# Mutations in a minibinder against an Imm70 family immunity protein

The target was an Imm70 family immunity protein from Prosthecomicrobium hirschii.

Target sequence: MTIFDGEDEQSGVEVGPYSDFHDFRLAVEKFVEGGNWGSACPTLMLRSDCDGQWTPAESTVLLVELARIAERFHALPSEPITTAWKRACVETFGLKIGTLYDCFFDIDGEPLIERLQGLAQQSVDRNLPILFQ

Starting binder sequence: SRERREERREREKREMLEYIEYVYERLERLRERHHDPRIQRLADLWEDVPEENLENIDEAMPRWFKRLMDRLFDKLEEIIEEQ

In silico complex, binder last:
């Protein structure tokens, strides 16, 4: 799955298969939303991961949601990395997995939350939507 | 048109087969010159792709996976050359 900050793929986040972005949302539901999907982070959680978008106004709200998620995930212990491609990334890129925050990263090995924050900030700064693909 | 779609599909299949051969060649060059265990990790990840089902190769090896393989190869080669 790729998330873009514009129509022409000017920048994006390559998360991996759709199931891995869903795993991130499941962790948000569990650890930030108390098992109530979309209750605290509706902008992140209630968008289609295939054909949705985030407008610049929604990206402003998304930044607030991501900051809350980041704070919470930094305070939680890590979970085992069991997915083959993620294990390859950890070993090859030398990733340090200390907290739950570190368990979610893109195919470049960069923390997923940081990448999404960067994309949302670009959306706000450029007044362009983020497009799911 | 149907004819143009069939030509595009056939080009995409050919390009995918070329990529598969490229990955095998890249792995062999690394194995011949180095004994880094991460090379075997990449080989294991690659072997999870079912080669015999060429009609469904896009489902078995999506764009993100090809990009991931390229990045892992590039990074591993960089690390090995620094040693």

All structures and binding effects described here were predicted by computation rather than measured.

(1) The binder mutant M61→K showed a large gain in predicted affinity over the starting design. M61, in a loop, had made no steady contact, whereas K61 lay against target Y18, as the long aliphatic stem of lysine allows. Contacts in binder helix 2 also changed: L42 took over from R38 against target E91, and L45 moved from target A84 and W85 to A88 and E91. The gain may reflect this reseating as well as the lysine itself. This mutant became the template, the best design so far and the basis for subsequent mutations.

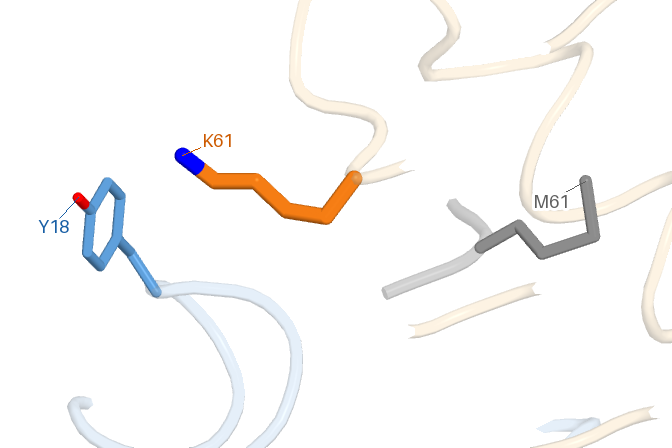
M61→K beside target Y18, with the old binder laid onto the new pose, the old side chain gray, the new one orange and target residues blue. Only one of the repeated predictions is pictured each time, with dashes for its possible hydrogen bonds; a bond that most other predictions lack is treated as absent in the text.

(2) Given L72→K, the binder was predicted to bind far worse than the template. L72, in helix 3, had rested on a largely nonpolar patch formed by target A88, C89, T92 and F93. The mutant could not be placed on the target with confidence, probably because this patch offers no partner for a positive charge. The template was kept.

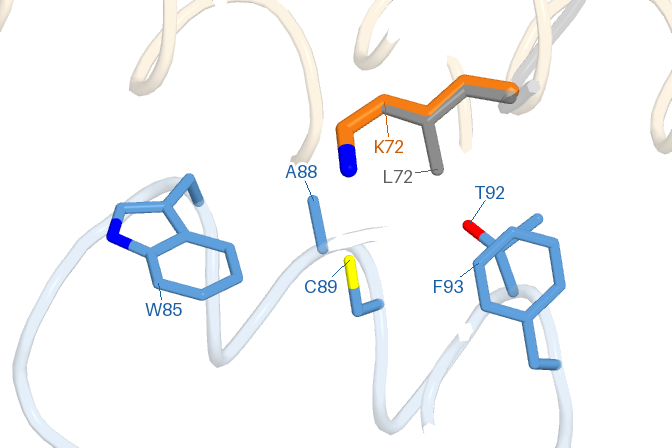
L72→K laid onto the earlier pose, with target W85, A88, C89, T92 and F93.

(3) The D48→W + L68→V + L72→I mutant bound much less strongly than the template in the prediction. In helix 2, D48 had formed a salt bridge with target R87; W48 instead met target Y18, W85 and I107 in a shifted pose. In helix 3, V68 kept target I107 but lost W85, and I72 only grazed target F93. The shift also brought binder R71 near the like charge of target R115. No single mutation could be blamed, and none was retained.

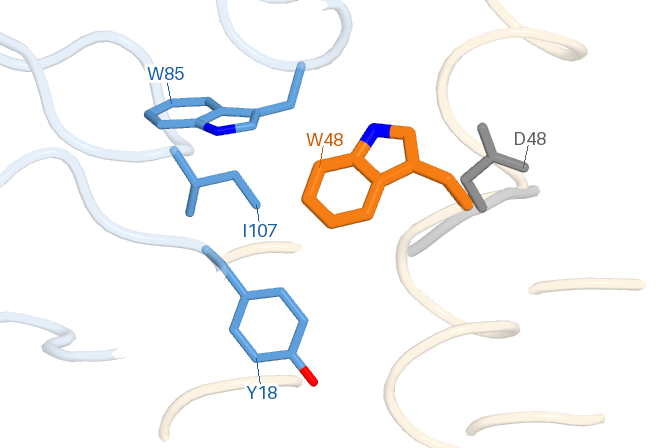
D48→W with target Y18, W85 and I107, the old binder laid onto the new pose.

(4) Under L45→A + E52→Q + K75→L, the modelled interface became far weaker. In helix 2, L45 had covered target R87, A88 and E91, and E52 had hydrogen-bonded to the backbone of target A84. In helix 3, K75 had lain across target T92 and F93. The mutant yielded no reliable pose, so its contacts could not be examined or the loss apportioned. The template was unchanged.

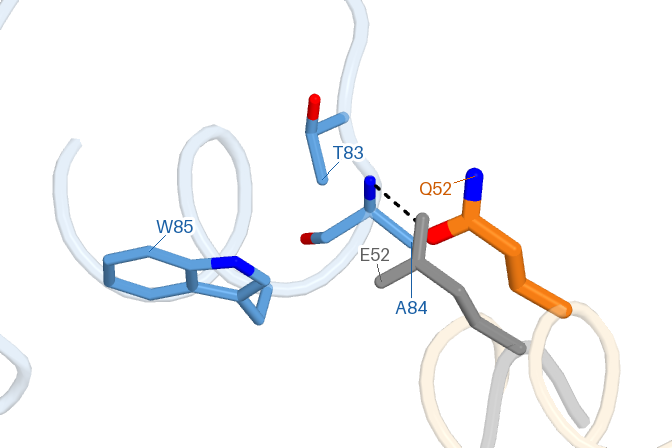
E52→Q with target T83, A84 and W85.

(5) When L72→V was applied, predicted binding stayed about the same. Of the target patch under L72, the shorter valine reached only F93, while binder W46 picked up target C89, perhaps in compensation. The salt bridge from binder D48 to target R87 disappeared without evident cost. Position 72 thus tolerated a smaller hydrophobic residue, although it had not tolerated lysine. The template retained leucine.

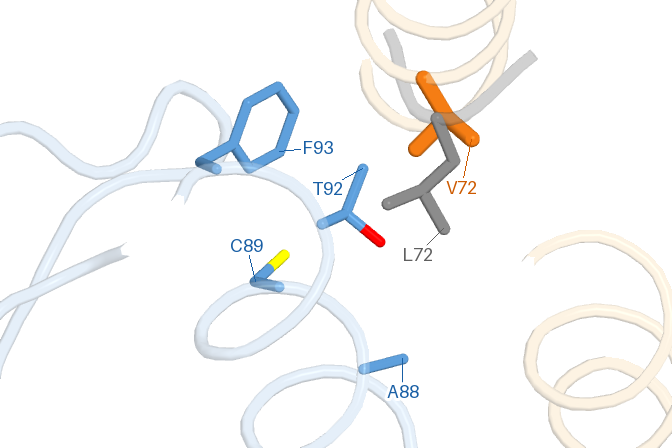
L72→V with target A88, C89, T92 and F93.

(6) Assessed against the target, W46→Y gave a gain in predicted affinity. Both aromatic residues, in helix 2, packed against target A88 and T92 and hydrogen-bonded to T92, and the only other difference was that binder L45 lost target A88. The smaller ring may have fitted more easily, but the contacts did not explain the improvement. This mutant became the template.

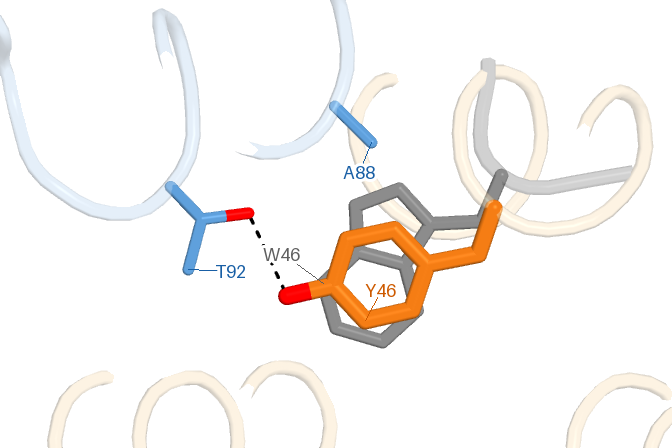
W46→Y with target A88 and T92.

(7) With Y46→I + E59→D + R63→A, the binder was expected to bind better than the template. I46 only brushed target A88 and T92 and lacked the hydrogen bond of tyrosine, while A63, in helix 3, gave up a salt bridge to target E9. In the loop, E59 had made no steady contact. D59, by contrast, settled against target P17 and S19, hydrogen-bonding to the backbone of Y18 and S19 and to the S19 side chain. Aspartate is well suited to capping exposed backbone at the start of a helix, which plausibly outweighed the losses, although no mutant isolated its effect. All three mutations were carried into the new template.

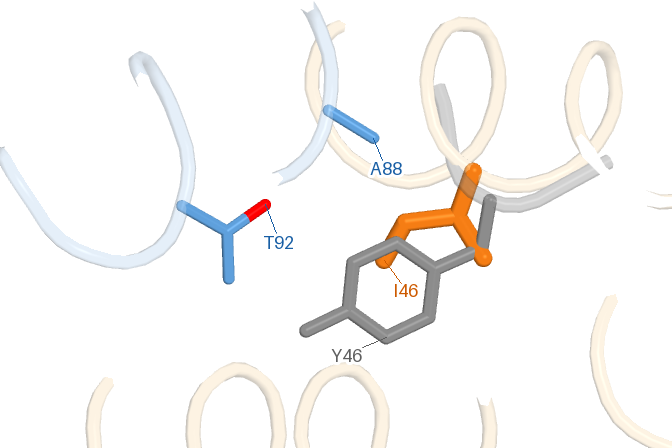
Y46→I with target A88 and T92.

(8) The R41→Y + K61→W + L72→T mutant was computed to bind much less strongly than the template. Y41, in helix 2, touched target E91 but could not reproduce the arginine's salt bridge. W61 made no steady contact, where K61 had by now only skimmed target T2, Y18 and Q133. T72 exchanged the nonpolar packing of leucine for a hydrogen bond to target T92, and binder K75 lost target F93. Any of these changes could have contributed, and the mutant was discarded.

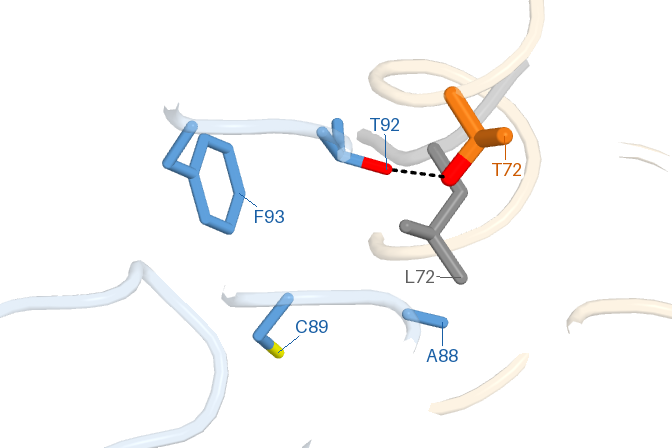
L72→T with target A88, C89, T92 and F93.

(9) Under V49→Y, the predicted interface became weaker. V49, in helix 2, had packed against target W85. Tyrosine kept that contact and added target A84, but binder E52 lost its hydrogen bond to the A84 backbone. The ring may have been too bulky for the helix to sit comfortably here. The template kept valine.

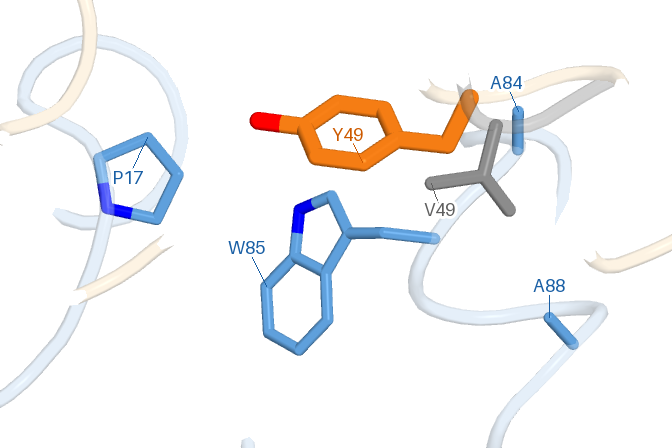
V49→Y with target P17, A84, W85 and A88.

(10) When E52→D was introduced, modelled binding was essentially unchanged. E52 had touched target T83 and A84 and hydrogen-bonded to the backbone of A84 and W85, whereas the shorter aspartate merely touched A84. These bonds therefore appeared dispensable, suggesting that the loss of one did not alone explain the V49→Y result. The mutation was not adopted.

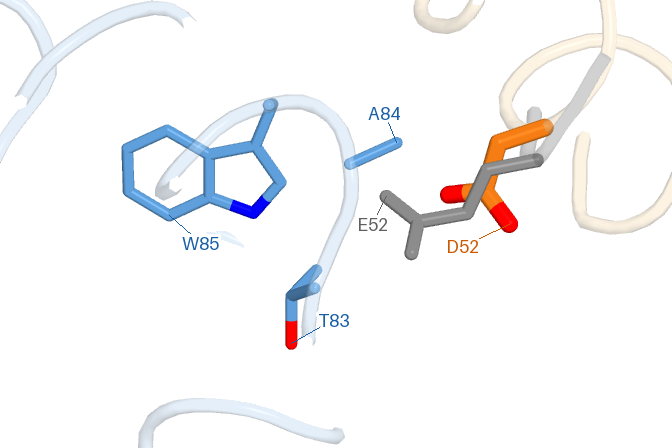
E52→D with target T83, A84 and W85.

(11) The R41→M mutant showed a large loss in predicted affinity. Methionine packed against target A88 and E91 but had no charge with which to pair with E91. Helix 2 also lay differently: binder L42 and L45 left target E91, L45 returned to target A84 and W85, and binder D48 lost target R87. Together with the mutant containing R41→Y, this suggested that the salt bridge helped hold the helix in place. Arginine was retained.

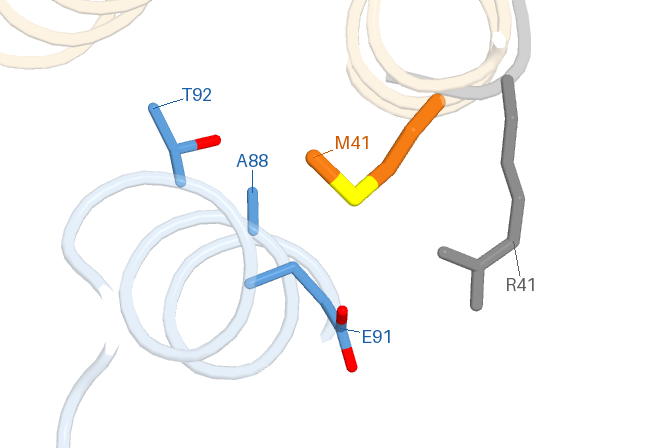
R41→M with target A88, E91 and T92, the old binder laid onto the new pose.

(12) Given I46→V, the binder was predicted to bind far worse. Isoleucine had touched target A88 and T92 only lightly, and valine made no steady contact. Helix 2 rearranged much as it had with R41→M, and binder R38 returned to target E91. Since tryptophan, tyrosine and isoleucine all reached A88 and T92, a minimum size may be needed here, although so faint a contact hardly accounted for so large a loss. The template stood.

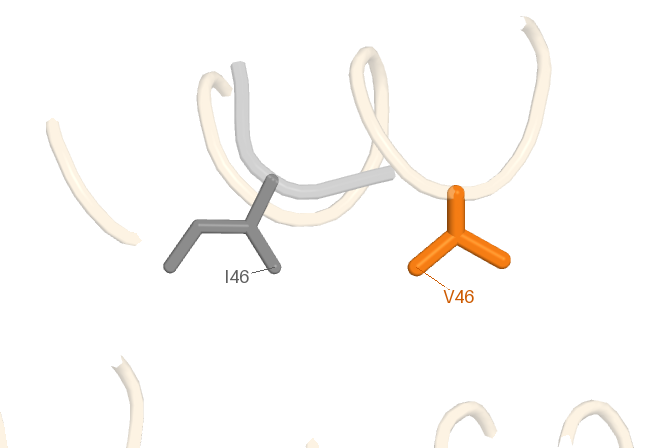
I46→V, with the old binder laid onto the new pose and no target residue near enough to be drawn.

(13) The L45→I mutant was predicted to bind about as strongly as the template. Isoleucine packed against target A88 and E91 just as leucine had, so the branching of this side chain seemed to matter little. Leucine was kept.

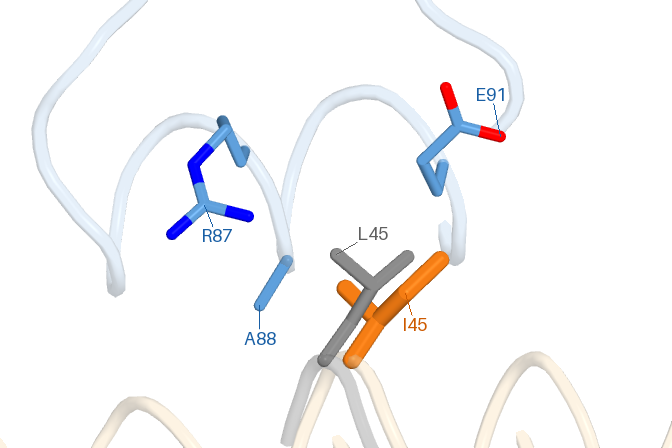
L45→I with target R87, A88 and E91.

(14) Under L76→I, the computed interface became neither stronger nor weaker. Both residues, in helix 3, made only glancing contact with target T92, consistent with a position at the rim of the interface. Binder V49 gained target A84 without apparent benefit, and the template was unchanged.

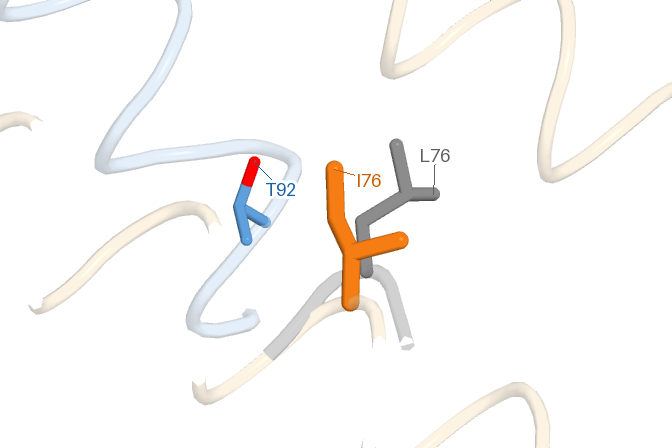
L76→I with target T92.

(15) When L42→G was applied, predicted binding weakened. L42 had packed against target E91, beside the salt bridge from binder R41, and glycine made no steady contact. The lost packing, the low helix propensity of glycine, or both may have been responsible. The mutation was rejected.

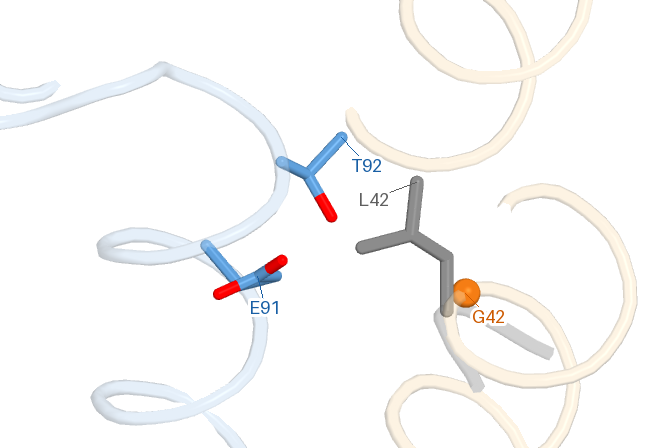
L42→G with target E91 and T92.

(16) The R71→L mutant showed no clear change in predicted affinity. R71, in helix 3, had packed against target D108 and formed a salt bridge with it. Leucine lost the charge pair but touched both target I107 and D108, while binder W64 lost target E14. Nonpolar packing may have offset the missing salt bridge. The template kept arginine.

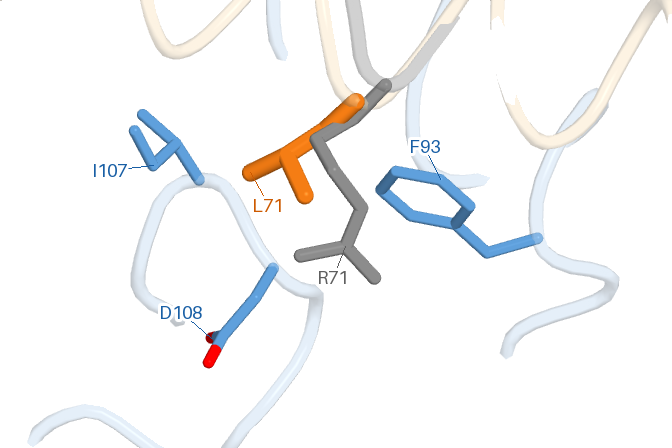
R71→L with target F93, I107 and D108.

(17) With L45→Y, the binder was expected to bind much as the template did. Tyrosine kept target E91 but lost A88, and binder K61 packed more closely against target Y18. Position 45 thus seemed to accept aromatic as well as aliphatic side chains. The mutation was not adopted.

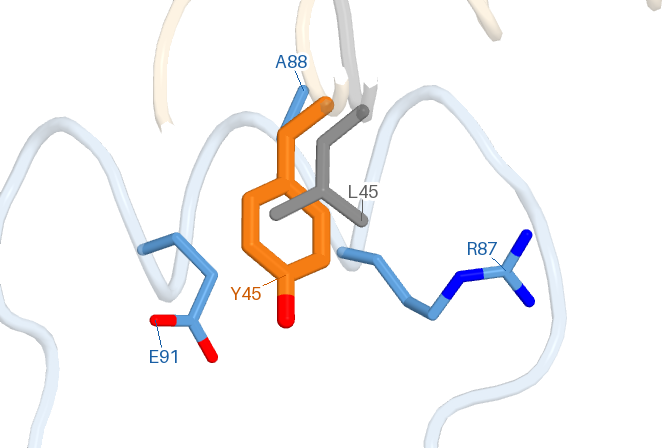
L45→Y with target R87, A88 and E91.

The best design overall was mutant 7, which carried W46→I + E59→D + M61→K + R63→A relative to the start. It was predicted to bind far better than the starting design, with a confidently modelled interface.

Final binder sequence: SRERREERREREKREMLEYIEYVYERLERLRERHHDPRIQRLADLIEDVPEENLENIDDAKPAWFKRLMDRLFDKLEEIIEEQ

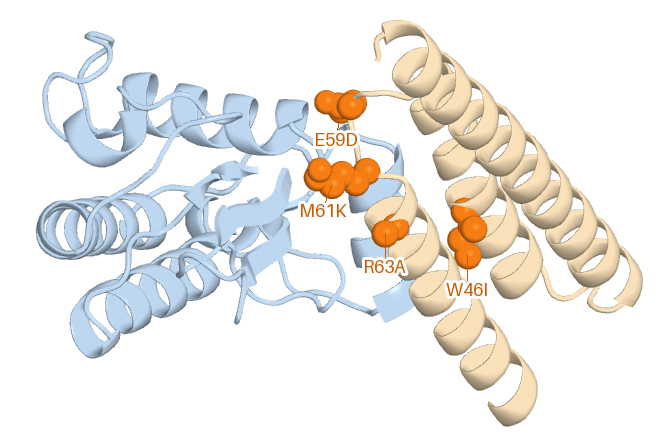
The final complex, with the target pale blue, the binder pale orange and side chains that differ from the start shown as orange spheres.

The predictions favored a binder that laid nonpolar side chains along the target helix bearing W85, A88, C89, T92 and F93, with polar contacts on either side. Binder V49, W64 and L68 met target W85, the latter two also reaching I107, while L72 and the stem of K75 covered target T92 and F93. Of these, only positions 49 and 72 were varied alone, favoring a compact residue at 49 and leucine or valine at 72. At target E91, the predictions favored arginine at binder position 41, supported by leucine at 42, with a side chain larger than valine at 46. In the binder loop they favored lysine over methionine at 61 and, less certainly, aspartate at 59 against target Y18 and S19. Binder positions 45, 52, 71 and 76 tolerated the single substitutions tried. The changes to avoid were lysine at 72, loss of the charge at 41, glycine at 42, valine at 46 and tyrosine at 49.